Side-chain changes in a minibinder for PqqD

The target was coenzyme PQQ synthesis protein D (PqqD) from Eubacteriales.

Target sequence: MEVKKQLVLREIAGDYALIPVGDTVIKNNGLFSLSETGARIWELLPQADGAEQLVDALLEEYDVDRETLSRDVDEFLEQLRQMEIL

Starting binder sequence: SNNSGTNRVVYLAEKVKSEEEFEETLENLRIVKSILEKEPDAYYLKLFVRIVLGHVLKKWEEQAKTASPEIKEFLKELIKLAKEIIAMAEQ

Modelled complex:
């Protein structure tokens, strides 16, 4: 999936922040506070062709319910789209 | 929250038009402050604070010049907290 804006992922005490850099800093007045799962979705985004591939990859790494994971993936991707990051 | 696995957009509105926007912005500043307290040497977070919060602070100071008494009081509280966070990032 194409990432249209520059952000960096930082782990902070078991939590994660996705922080705008470059032109994104000037154009966005925000950052993301992410769960571990949210951070992993971000790391996988460049390689994924869509939500289904993300869910499949995450199920190999996490012992979670598929329906719950799929809902979380869809929510996060929609947030990224609303912010024009995707 | 951390244990719910919820992702959250921490947005800092340049203008405050209502009590709801004030409360949301105040909580978002508290989140930024908390992250900075946990990792005080976080380069990108400090840069975000200095650039973005610095920019938004200037916008709030401008709005406060012409805001209604109620909105002006909201802005004073946000401005105070923003200055504290910026000072933390300057260390």
């Amino acid at each position: 999936m194409e990432v249209k804006k520059q952000l960096v992922l930082r782990e902070i005490a078991g939590d994660y922040a996705l922080i705008p850099v470059g032109d994104t800093v000037i154009k966005n007045n925000g950052l993301f506070s992410l769960s571990e799962t949210g951070a992993r979705i971000w790391e996988l985004l460049p390689q994924a062709d869509g939500a289904e591939q993300l869910v499949d990859a995450l199920l190999e790494e996490y012992d979670v319910d598929r329906e719950t994971l799929s809902r979380d993936v869809d929510e996060f991707l929609e947030q990224l789209r609303q912010m024009e990051i995707l | 929250s951390n244990n719910s696995g919820t992702n959250r957009v921490v947005y800092l509105a340049e203008k405050v038009k209502s009590e709801e926007e004030f409360e949301e912005t105040l909580e978002n500043l508290r989140i930024v402050k908390s992250i900075l307290e946990k990792e005080p040497d976080a380069y990108y977070l400090k840069l975000f604070v200095r650039i973005v919060l610095g920019h938004v602070l200037k916008k709030w100071e401008e709005q406060a010049k012409t805001a209604s008494p109620e909105i002006k009081e909201f802005l004073k509280e946000l401005i105070k907290l923003a200055k504290e966070i910026i000072a933390m990032a300057e260390q």

Nothing here was measured experimentally: all structures and binding effects are computational predictions.

The starting binder served as the first template. Checked in silico, mutating its Phe48 to Val and Ile51 to Tyr looked like a large downgrade. From the second helix, Phe48 had rested against the target's Pro20, Asn29, Gly30 and Leu31, and Ile51 against Val25. The variant had no reliable bound structure. Valine may have left a hollow, or tyrosine may have crowded its neighbors.

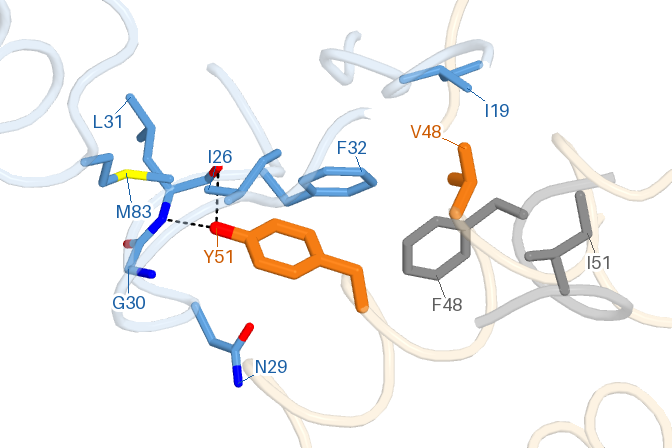
Phe48 to Val and Ile51 to Tyr, with old side chains gray, new ones orange and target residues, including Ile19, Asn29 and Leu31, blue. Each close-up shows one of several predicted models, with close polar atoms joined by dashes; the text goes by what most predictions agree on, which may be fewer bonds.

With Asn7 to Glu, Leu45 to Val and Phe48 to Val, the modelled complex seemed far more loosely bound. Asn7, on the binder's strand, had hydrogen-bonded to the target's Ser35 and touched Leu34 and Phe76, while Leu45 had only grazed the target. No dependable pose emerged, though the missing Phe48 ring was again a suspect.

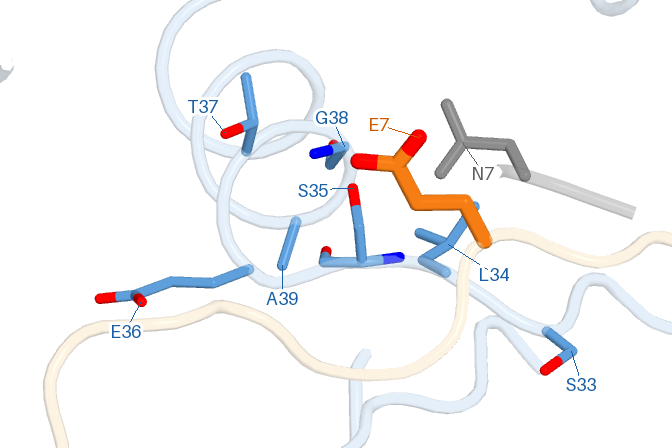
Asn7 to Glu, overlaid on the template's pose, near target Leu34, Ser35 and Glu36.

When Arg8 to His went into the binder, predicted affinity fell. Arg8 had paired with the target's Ser33 backbone to backbone, and the variant could not be placed with confidence. Histidine can form the same bond, so the contacts did not explain the drop.

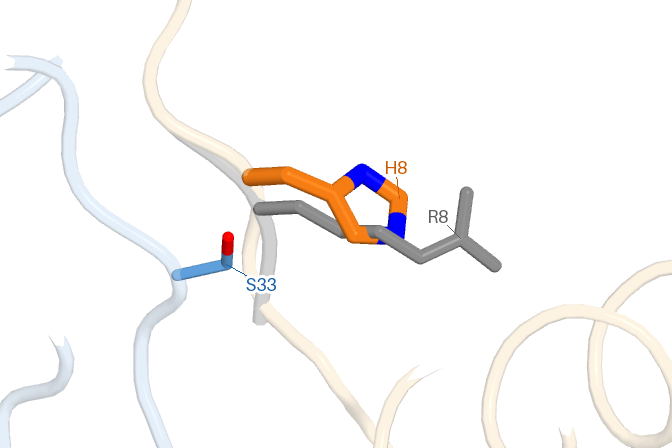
Arg8 to His beside target Ser33.

In silico, combining Asn2 to Asp, Arg8 to Gly and Leu12 to Val looked like a major downgrade. Asn2 had made no lasting contact, but Arg8 and Leu12 had formed backbone bonds with the target's Ser33 and Asn29, respectively. Flexible glycine may have unsettled the strand, although there was no trustworthy pose to inspect.

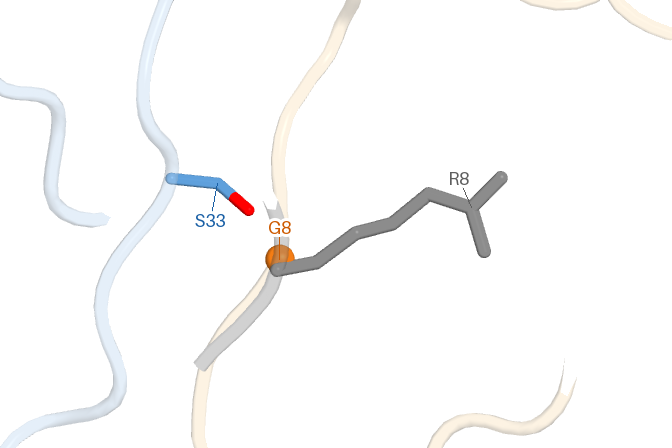
Arg8 to Gly beside target Ser33.

With Val9 to Tyr, the predicted complex seemed much more tightly bound. Valine had touched only the target's Phe32. From the same strand position, tyrosine lay against Gly30, Leu31, Phe32 and Met83 and hydrogen-bonded to the Gly30 backbone. A broad ring with a polar tip probably suited this mix of greasy side chains and exposed backbone. The binder's Leu12 lost a hydrogen bond to target Asn29 but kept its backbone pairing. This variant became the template.

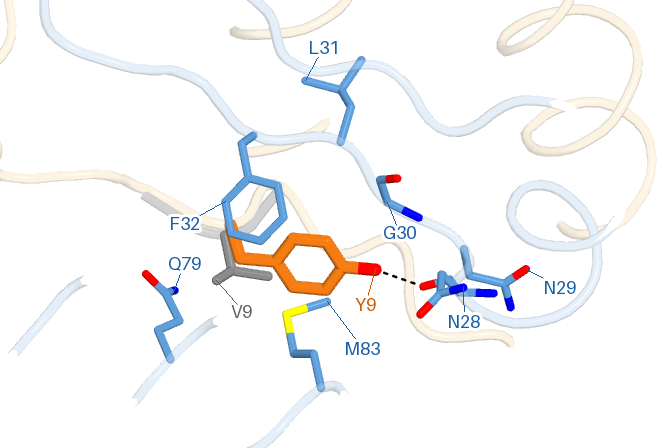
Val9 to Tyr among target Gly30, Leu31, Phe32 and Met83.

Putting in Tyr11 to Glu and Lys38 to Phe sent predicted affinity sharply down. Tyr11 had leaned on the target's Asn29, while Lys38, in the first helix, had touched Ala13 and formed a salt bridge with Asp15. The new pose was uncertain, but phenylalanine cannot pair with a charge as lysine does, and glutamate lacks tyrosine's flat face. Either loss could have mattered.

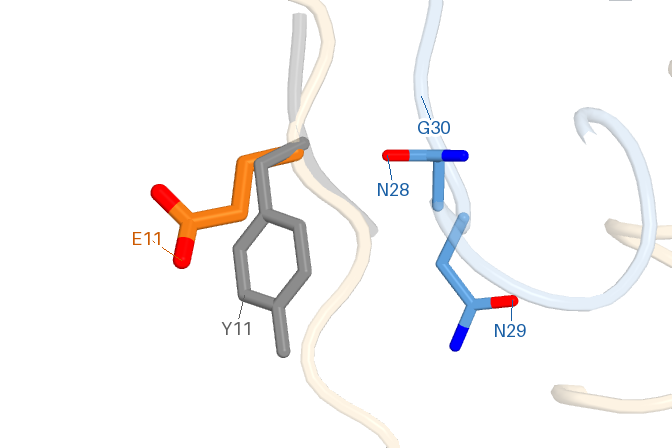
Tyr11 to Glu, overlaid on the template's pose, near target Asn28, Asn29 and Gly30.

Checked computationally, Glu14 to Asp with His55 to Arg looked like an upgrade. Asp14 preserved a loop hydrogen bond to the target's Asn29. In the second helix, His55 had only brushed Asn29, whereas arginine hydrogen-bonded to it and to the backbones of target Val25 and Ile26, also resting against Ile26. Its reach and multiple donors plausibly helped, though it was not tested alone. Nearby, the binder's Val56 gained contact with Asn29 as Phe48 lost it, and Val52 let go of Val25. Both mutations entered the template.

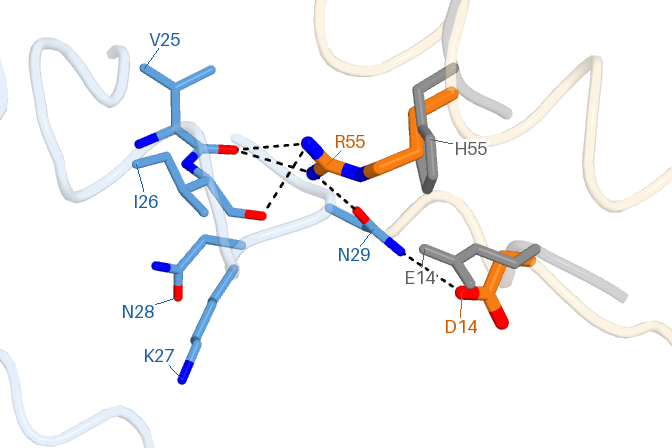
His55 to Arg and Glu14 to Asp near target Val25, Ile26 and Asn29.

With Asn3 to Glu and Leu12 to Phe, the modelled complex seemed about as tightly bound as before. Loop position 3 had no stable target contact in either form. Phe12 added a backbone hydrogen bond to the target's Asn29, while the binder's Val56 lost touch with that residue, perhaps an even trade. The template stayed unchanged.

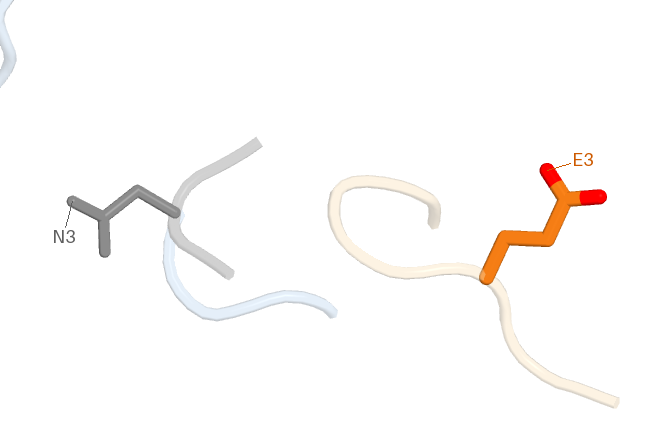
Asn3 to Glu, with the template overlaid on the new pose and no target residue close enough to draw.

When Ser4 to Asp went in, predicted affinity held. Neither side chain engaged the target steadily from this loop, which probably explained the indifference to an added charge. The mutation was not kept.

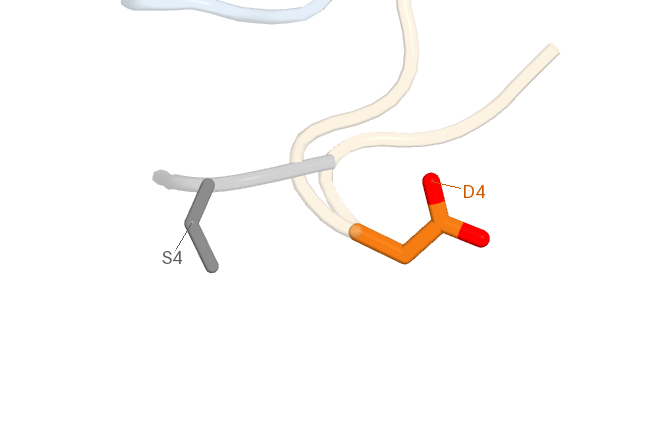
Ser4 to Asp, with the template overlaid on the new pose and no target residue in range.

Ser4 to Asn with Arg55 to Tyr looked like a downgrade in silico. Position 4 remained disengaged, while Tyr55 merely skimmed the target's Asn29 and made none of arginine's hydrogen bonds. The binder's Asp14 and Val56 also lost their hold on Asn29. The stiff ring was the likelier cause, being a poor substitute for a long, flexible donor.

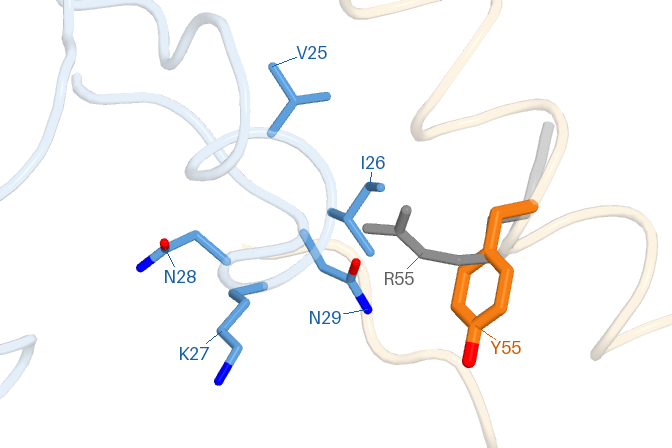
Arg55 to Tyr near target Val25, Ile26 and Asn29.

With Tyr9 to Leu, Ile35 to Met and Glu39 to Asp, the computed complex seemed about as tight as the template, which was retained. Leu9 still touched the target's Phe32 and Met83 but gave up Gly30 and Leu31, and the shorter Asp39 scarcely reached target Ile12. Meanwhile Met35, in the first helix, extended beyond Ile12 to the target's Ala17, Leu31 and Ser33. That wider packing may have offset the losses.

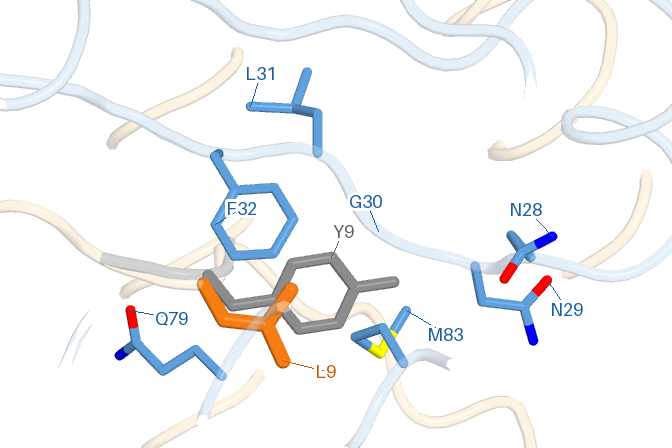
Tyr9 to Leu among target Gly30, Phe32 and Met83.

When Arg8 to Lys and Tyr9 to Val went into the binder, predicted affinity fell steeply. Lys8 maintained the backbone bond to the target's Ser33, and the binder's Val52 regained target Val25. Val9, however, reached only Phe32 and Met83, losing the Gly30 hydrogen bond. Given tyrosine's earlier effect on its own, its removal was the probable cause.

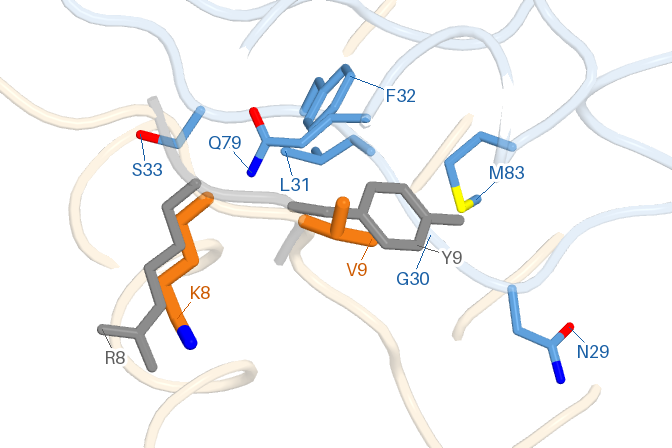
Tyr9 to Val and Arg8 to Lys near target Gly30, Phe32, Ser33 and Met83.

Checked in silico, Asn7 to Leu, Val10 to Phe and Glu39 to Lys together looked like a severe downgrade. Leu7 added contacts with the target's Phe32, Gln79 and Leu80 but gave up the hydrogen bonds to Ser35. Phe10 kept its backbone bond to target Leu31, yet its packing moved from there to Ser33. Lys39 still lay against target Ile12, and the binder's Arg55 lost its bond to Ile26. The extra greasy contact apparently did not make up for these disruptions.

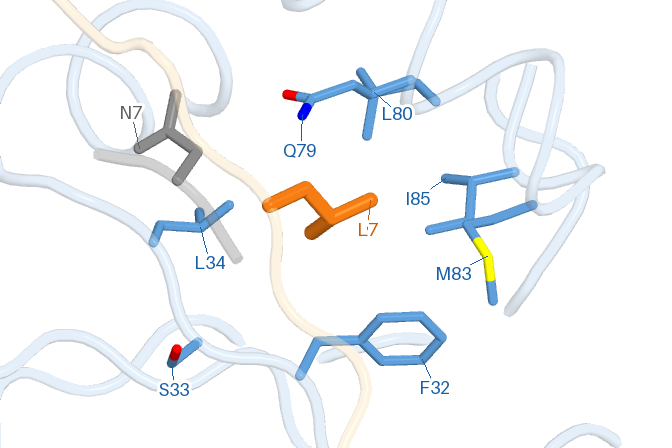
Asn7 to Leu near target Phe32, Leu34, Gln79 and Leu80.

With Glu39 to Lys and Phe48 to Gln, the predicted complex seemed far looser. In the template, Glu39 had touched the target's Ile12, and Phe48 had covered Ile19, Pro20, Gly30 and Leu31. No convincing arrangement was found for the variant. Polar glutamine was probably a poor match for that nonpolar patch, though the charge reversal could also have contributed.

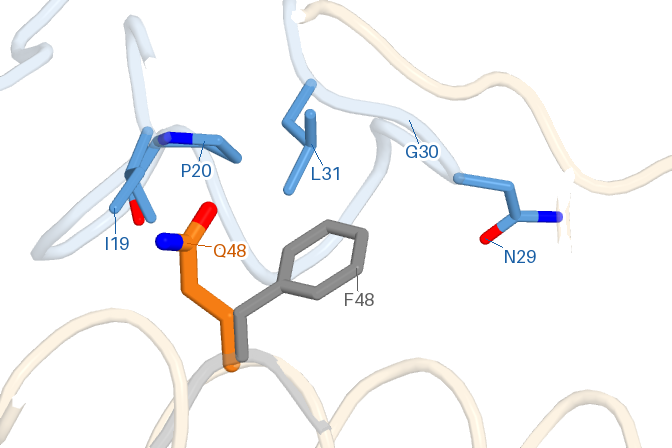
Phe48 to Gln, overlaid on the template's pose, near target Ile19, Pro20 and Leu31.

Introducing Asn7 to Leu and Phe48 to Leu lowered predicted affinity greatly. Leu7 again exchanged its bonds to the target's Ser35 for broader packing and a backbone bond to Gln79, although the binder's Thr6 picked up Ser35 and Thr37. Leu48 kept target Ile19, Pro20 and Leu31 but missed Gly30, and the binder's Tyr9 lost both its Gly30 bond and its Leu31 contact. Hydrophobicity alone seemed insufficient at one or both positions.

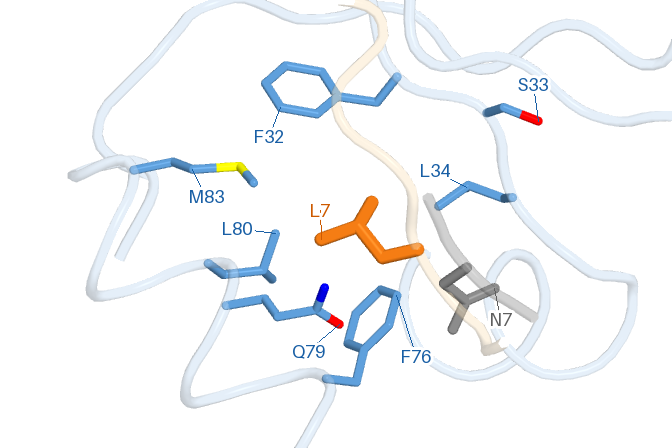
Asn7 to Leu near target Leu34, Phe76, Gln79 and Met83.

Checked computationally, Arg8 to Tyr, Glu39 to Asp and Ala42 to Glu looked like an upgrade. Tyr8 retained the backbone pairing with the target's Ser33, and Asp39 only grazed Ile12. Ala42 had made no lasting contact from its loop, but glutamate settled against target Arg10 and Ile12 and formed a salt bridge with Arg10. That charge pair was a plausible source of the gain, though no variant isolated it. All three mutations were kept.

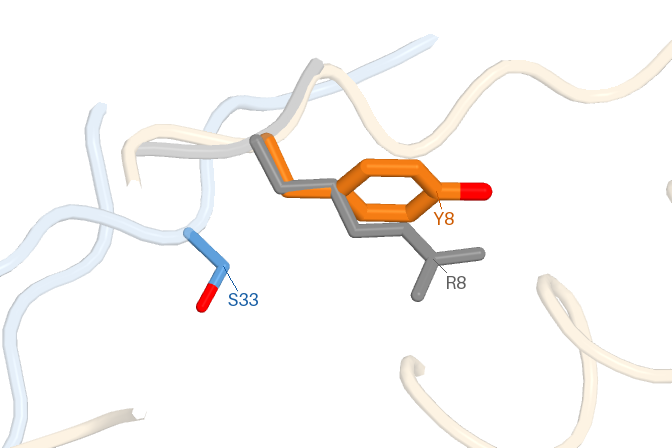
Arg8 to Tyr beside target Ser33.

That variant was the best overall, with a confidently modelled interface and much stronger predicted binding than the start. It carried Arg8 to Tyr, Val9 to Tyr, Glu14 to Asp, Glu39 to Asp, Ala42 to Glu and His55 to Arg.

Final binder sequence: SNNSGTNYYVYLADKVKSEEEFEETLENLRIVKSILEKDPDEYYLKLFVRIVLGRVLKKWEEQAKTASPEIKEFLKELIKLAKEIIAMAEQ

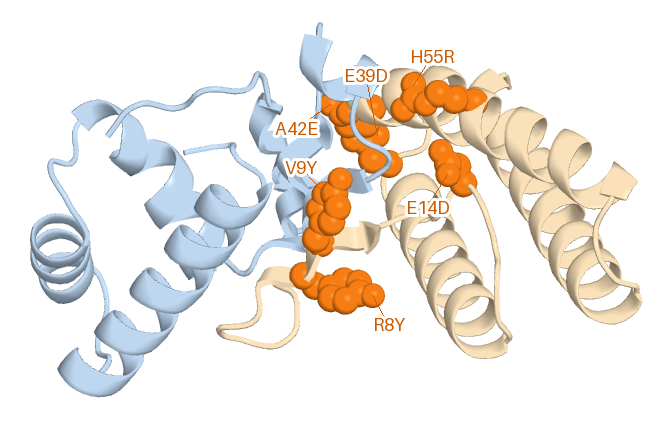
The final complex, with the target pale blue, the binder pale orange and side chains that differ from the start as orange spheres.

Against PqqD, the predictions favored a binder whose backbone at positions 8, 10 and 12 paired with the target's Ser33, Leu31 and Asn29. The clearest side-chain preference was tyrosine over valine at position 9, combining nonpolar packing with a bond to target Gly30. Evidence from combined mutations also pointed to Asn7 for hydrogen bonds to target Ser35, Phe48 for the patch around Pro20 and Leu31, and Arg55 for the backbone near Val25. The favored design matched charges too, setting its Lys38 against target Asp15 and its Glu42 against Arg10.

The predictions disfavored histidine at binder position 8. They also went against variants containing Gly8, Leu7 or Glu7, a bulky Phe10, Glu11 with Phe38, Lys39, Tyr55, or a nonaromatic residue at 48, although each of these came with other mutations. A larger contact area was no guarantee of better predicted binding when hydrogen bonds were lost along the way.